# Swapping side chains on a nanobody against a FecR-domain protein

The target was a FecR C-terminal domain-containing protein from Bacteroidota.

Target sequence: MPEPMALPTGQPQTLVFDHTPVVAVFKKLEAAYGIVINYDVDLLTGCELTAEFGSESLFEKLDLICRATESHYEVIDAQIVIYSKGCR

Starting nanobody: QVQLQESGGGLVQAGGSLRLSCAVSGSLSSDNTNGWYRQAPGKQREFVASIFSSGRTNYRDSVKGRFTISRDNAKNTVYLQMNSLKPEDTAVYYCNAIEITPGRSAKLKYYWGQGTQVTVSS

Every structure and binding outcome here was predicted, and none was measured.

## The CDR loops and the target's helical face

The first step swapped N to M at position 34 of the binder (numbered sequentially), a CDR1 site with no persistent target contact. The prediction suggested essentially unchanged binding. Methionine did not engage the target either, and the starting design remained the current lead.

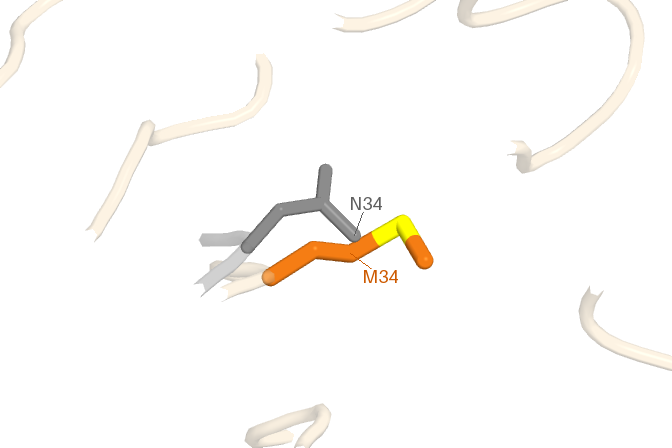
N to M at position 34, with the old side chain gray and the new one orange; target residues, blue in other close-ups, are too distant to appear. Each close-up shows one of several predicted models, with close polar atoms joined by dashes; the text counts only contacts that most of the models share.

Next came S to Y at position 50, P to M at 102 and L to Y at 108. The serine had hydrogen-bonded to target E60, the proline had rested on A68, and the leucine had nestled against A51, F53 and L64. The complex was predicted to be far looser. No reliable pose emerged, perhaps because of the added bulk, though no single swap could be blamed.

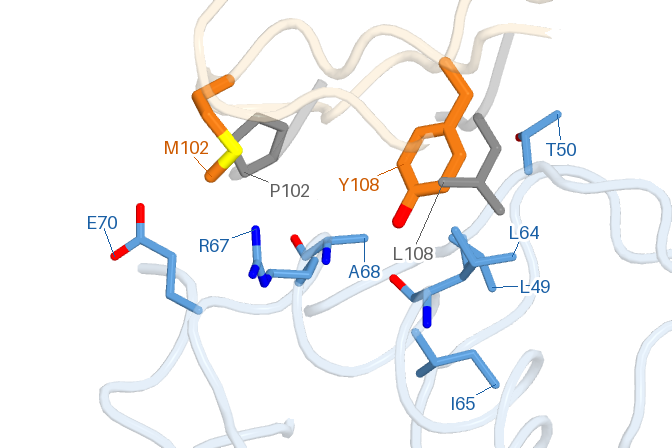
L to Y at 108 and P to M at 102, laid onto the earlier pose near target L64, A68 and E70.

A smaller swap, S to T at position 50, added a methyl group to the CDR2 partner of target E60. Modelled binding appeared diminished. Threonine touched E60 without hydrogen-bonding, and the binder's framework residues Y37 and F47 lost their bonds to target E56 and S55. This site probably had little room beyond a serine.

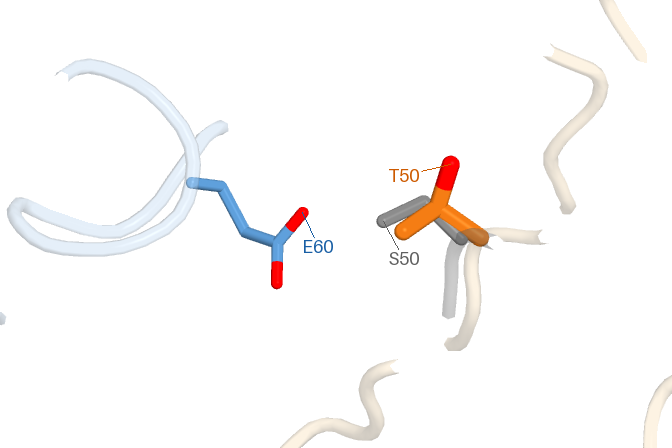
S to T at position 50, beside target E60.

## CDR3 along the target's strand

R to K at position 104 changed a residue whose backbone paired with that of target E48. Binding was expected to be about the same. Lysine kept the pairing and added a backbone bond to target C87. Such bonds need no particular side chain, which may explain the tolerance.

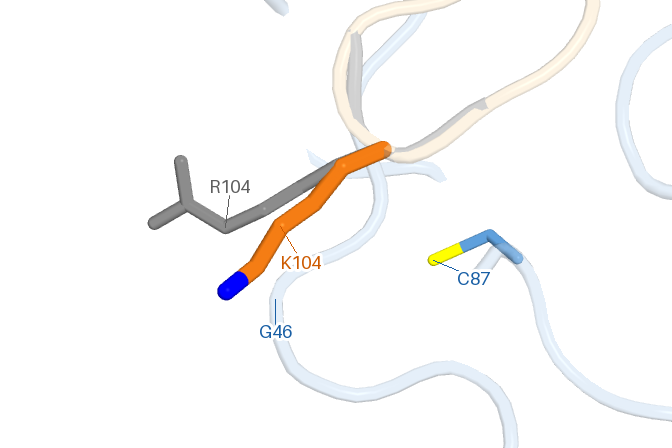
R to K at position 104, near target G46 and C87.

A to I at position 106 enlarged a residue that lay against target A68 and bonded to the backbone of E48 and T50. The variant was predicted to lower affinity. Isoleucine kept those contacts and reached target L49, but binder Y37 lost its bond to target E56. The branched side chain may have nudged the whole binder.

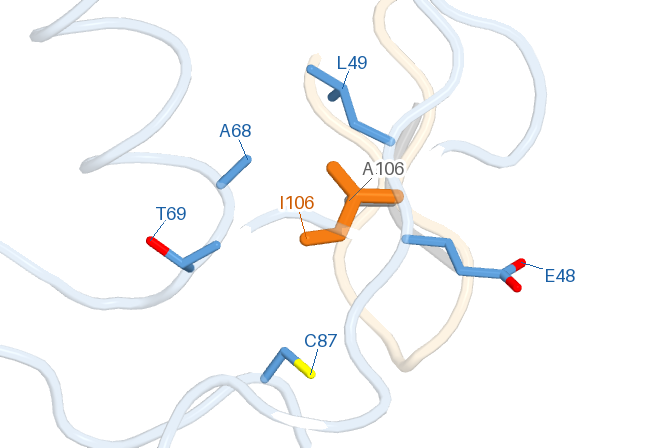
A to I at position 106, among target E48, L49 and A68.

## The rim at CDR1 and CDR2

S to W at position 54 replaced a CDR2 serine that had no lasting contact with the target. The calculation suggested better binding, and this became the current lead. Tryptophan lay against target R67, plausibly because a broad aromatic ring suits arginine's flat, charged end. Binder I100 also gained contact with target L64, and binder G103 a backbone bond to target A68.

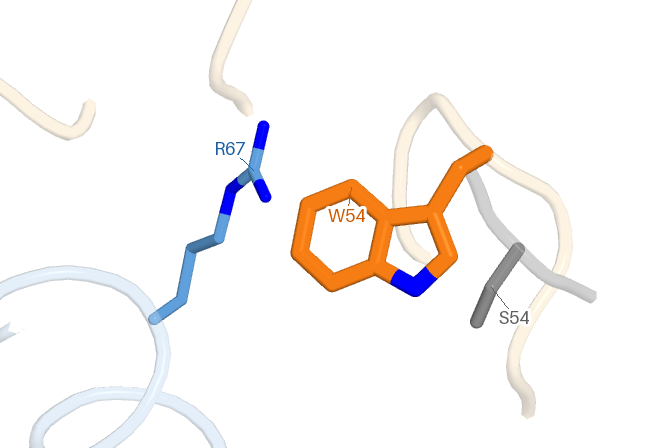
S to W at position 54, beside target R67.

N to Y at position 32 altered a CDR1 residue that likewise stood clear of the target. The modelled complex was likely tighter, and the swap was carried forward with W54. Tyrosine found no steady partner either, so the contacts did not explain the gain.

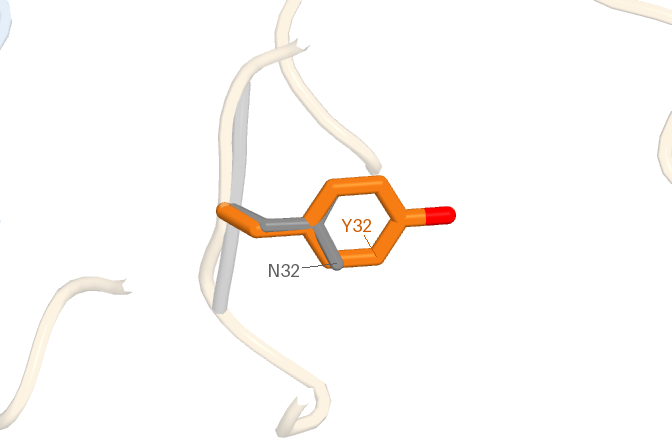
N to Y at position 32, with no target residue near enough to draw.

## CDR3 and its neighbours between strand and helix

L to I at position 108 reshaped the side chain lying against target A51, F53 and L64. Predicted binding appeared weaker. Isoleucine additionally touched target L49 and A68, yet binder S50 and N58 lost their hydrogen bonds to target E60, and binder K107 left target T50. Branching nearer the backbone may have changed how the binder sat.

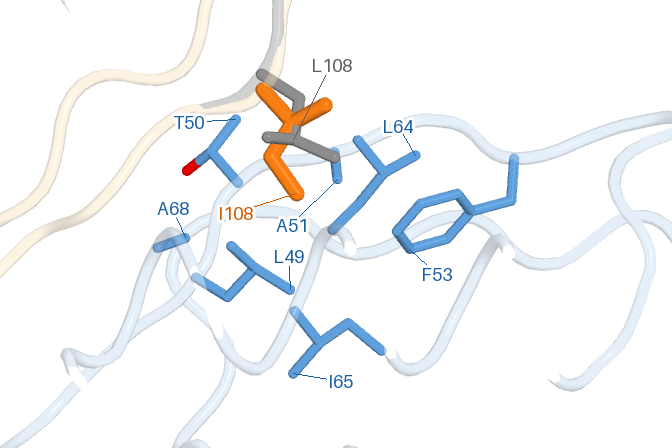
L to I at position 108, among target L49, A51, F53 and L64.

S to H at position 105 replaced a residue that only grazed target H19 and E48. The model expected much the same binding, so the serine stayed. Histidine hydrogen-bonded to E48, but a bond at the rim may do little more than replace one to water.

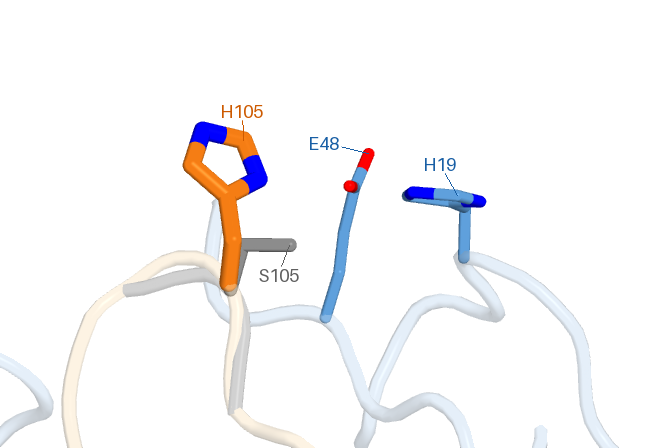
S to H at position 105, near target H19 and E48.

The next step combined F to I at position 52, P to L at 102 and S to H at 105. The phenylalanine had leaned on target D63 and L64 and the proline on A68, while the serine had skimmed H19 and E48. Affinity was predicted to fall sharply. Binder I52 merely brushed target R67, although L102 touched target A68 and E70, and H105 bonded to target E48. Since the histidine alone had been neutral, the lost aromatic packing was a plausible cause, though it was not isolated.

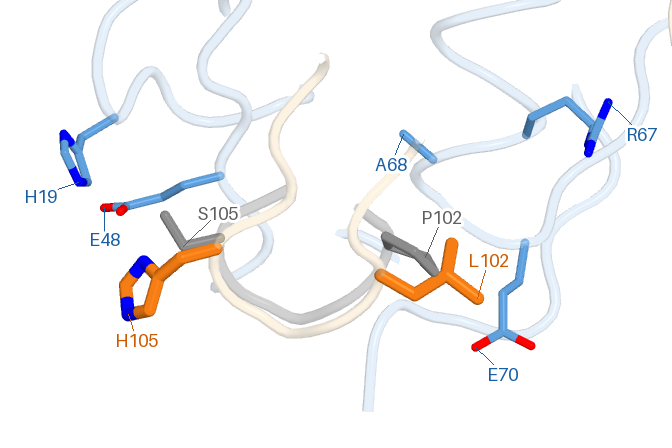
P to L at 102 and S to H at 105, with target H19, E48, A68 and E70.

T to D at position 33 came with S to D at 105 and A to Q at 106. The threonine had lightly touched target E60 and L64, and the serine H19 and E48; the alanine had paired with the target's strand beside A68. The prediction suggested far poorer binding and offered no dependable pose. The aspartates may have been repelled by the nearby glutamates, and glutamine may have crowded the alanine's site.

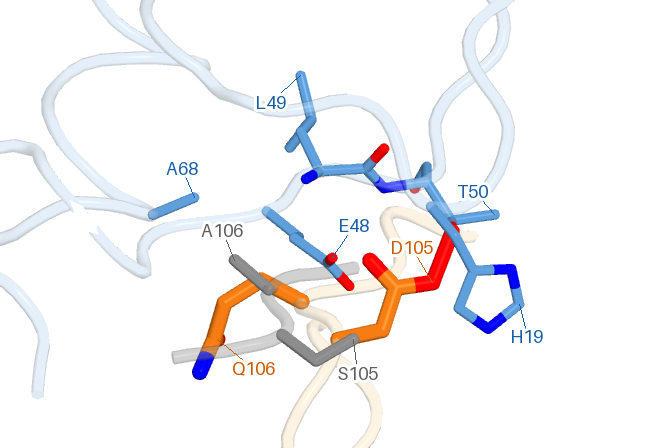
A to Q at 106 and S to D at 105, with target H19, E48, T50 and A68.

Then came F to Y at position 52, P to V at 102 and Y to G at 110. The first two had contacted target D63, L64 and A68, while Y110 had hydrogen-bonded to target E56 and the backbone of E52. The computed complex was likely about as tight as with the current lead, which was retained. Binder Y52 bonded to target D63, and V102 touched target A68 and E70. G110 lost contact, and the framework lost bonds to target S55 and E56 while gaining packing on S55. Gains may have offset losses, or Y110 may have mattered little.

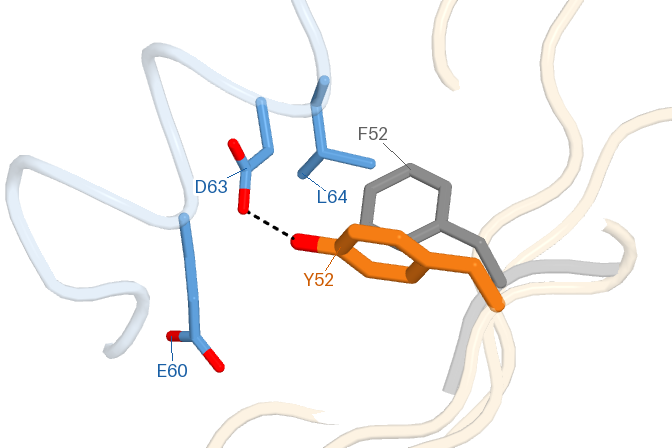
F to Y at position 52, beside target E60, D63 and L64.

## The hydrophobic patch at target A51, F53 and L64

L to S at position 108 shortened the residue that covered this patch and bonded to the backbone of target T50. Modelled binding appeared greatly diminished. The binder could not be placed with confidence, presumably because a small polar group could not replace leucine's nonpolar packing.

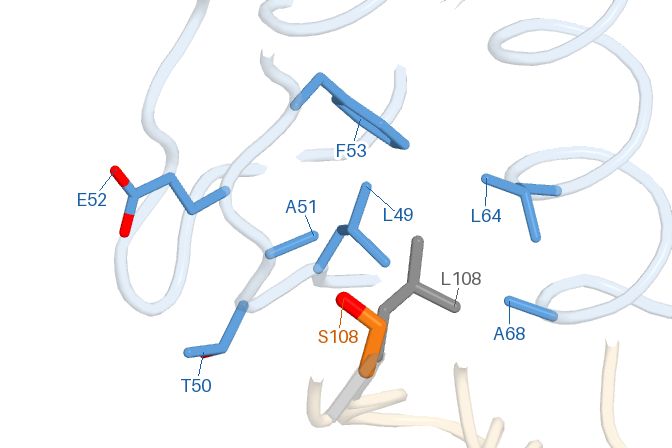
L to S at position 108, with target A51, F53 and L64.

L to N at position 108 offered the same patch a polar side chain of roughly leucine's size. Binding was expected to be much weaker. Asparagine kept the bond to target T50 and contact with A51 but lost F53 and L64, while binder R104 newly touched target G46. Size without hydrophobicity was apparently insufficient.

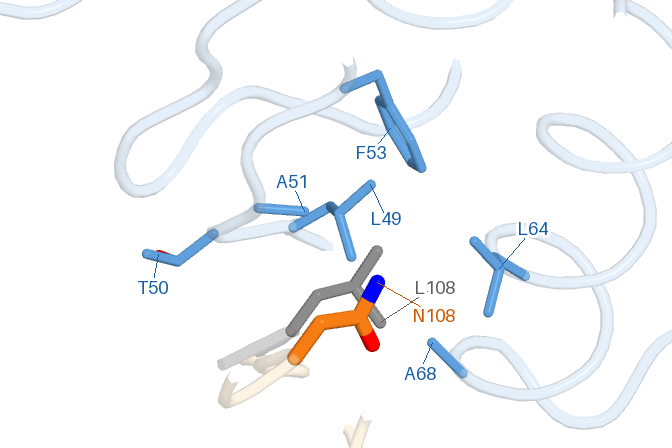
N in place of L at position 108, with target T50, A51, F53 and L64.

L to Y at position 108, now alone, replaced the leucine on that patch with an aromatic ring. It was predicted to lower affinity, though less severely than serine or asparagine. Tyrosine covered the patch, reached target L49 and A68, and bonded to the backbone of L64 and I65. However, binder K107 left target T50, and binder Y110 lost its bond to target E56. The site seemed to reward leucine's shape as well as its greasiness.

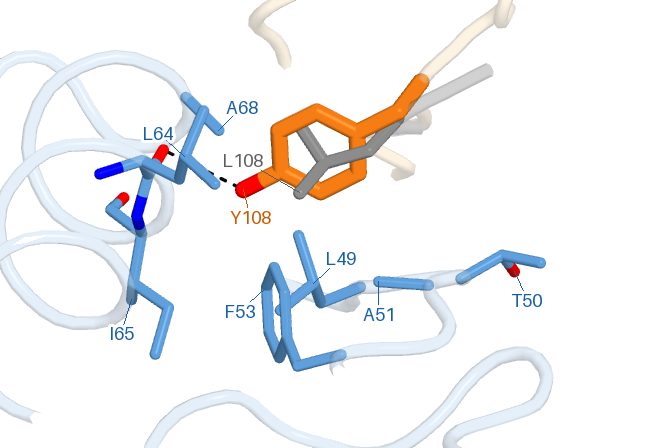
L to Y at position 108, among target F53, L64, I65 and A68.

## The acidic stretch at target E56, E60 and D63

T to R at position 33 was combined with K to T at 107 and Y to I at 110. T33 had just reached target E60 and L64, K107 had rested on target T50, and Y110 had bonded to target E52 and E56. The calculation suggested better binding, making this the current lead. Arginine formed salt bridges with target E56 and E60 and lay along L64, whereas binder T107 and I110 made only glancing contacts. Charge complementarity was the likeliest reason, but none of these swaps was tested alone.

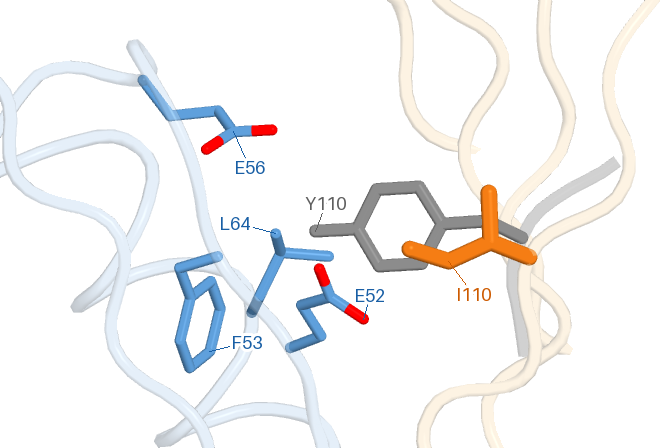
Y to I at position 110, near target E52, F53, E56 and L64.

N to Q at position 58 lengthened a CDR2 side chain that had hydrogen-bonded to target E60 and D63. The predicted complex was far looser, and the swap was dropped. Glutamine scarcely reached D63, and binder Y37 and F47 lost their packing on target E56. The extra methylene probably carried the amide out of bonding position.

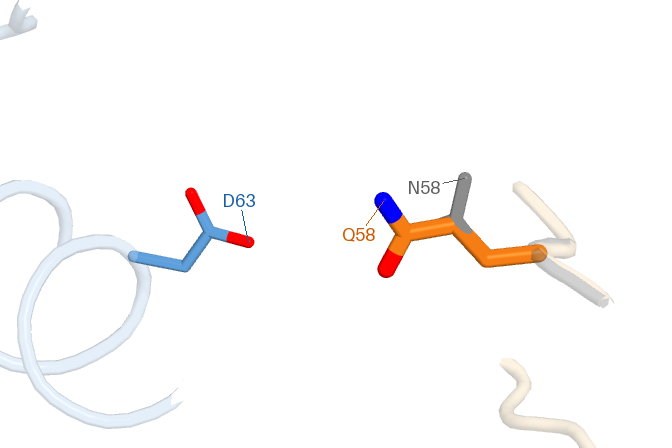
N to Q at position 58 beside target D63, with the old binder laid onto the new pose.

## The whole interface

The best design carried N to Y at position 32, T to R at 33, S to W at 54, K to T at 107 and Y to I at 110. It was predicted to bind far better than the start, with a confidently modelled interface.

Final nanobody: QVQLQESGGGLVQAGGSLRLSCAVSGSLSSDYRNGWYRQAPGKQREFVASIFSWGRTNYRDSVKGRFTISRDNAKNTVYLQMNSLKPEDTAVYYCNAIEITPGRSATLKIYWGQGTQVTVSS

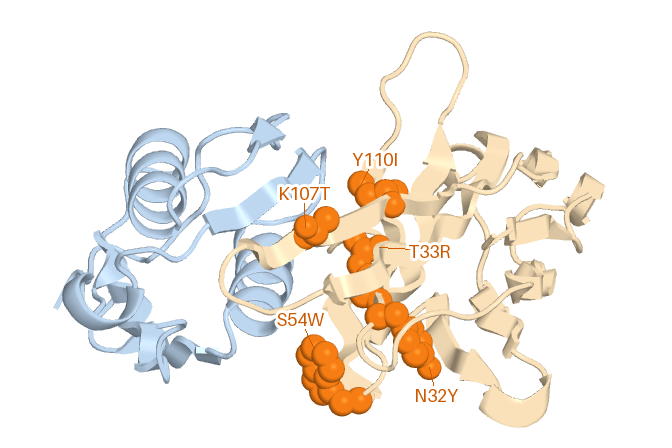
The final complex, with the target pale blue, the binder pale orange and side chains changed from the start as orange spheres.

The predictions favored a CDR3 that paired its backbone with target E48 and T50 through binder positions 104, 106 and 108, with a small alanine at 106 and leucine at 108 on the hydrophobic patch. Along the target's helix they favored an aromatic residue at binder position 52, beside the nonpolar I98 and I100, and tryptophan at 54 against target R67, which also formed a salt bridge with binder D31. The acidic stretch was best met by the binder's short hydrogen-bonding S50 and N58, in a design that also placed R33, R56 and framework Y37 and F47 there. Tyrosine at 32 helped for no visible reason.

They disfavored polar or differently shaped residues at binder position 108, even modest enlargement at 50, 58 or 106 and, less certainly, acidic residues near the target's glutamates. Extra contacts at a swapped residue were a poor guide to predicted binding when hydrogen bonds elsewhere gave way.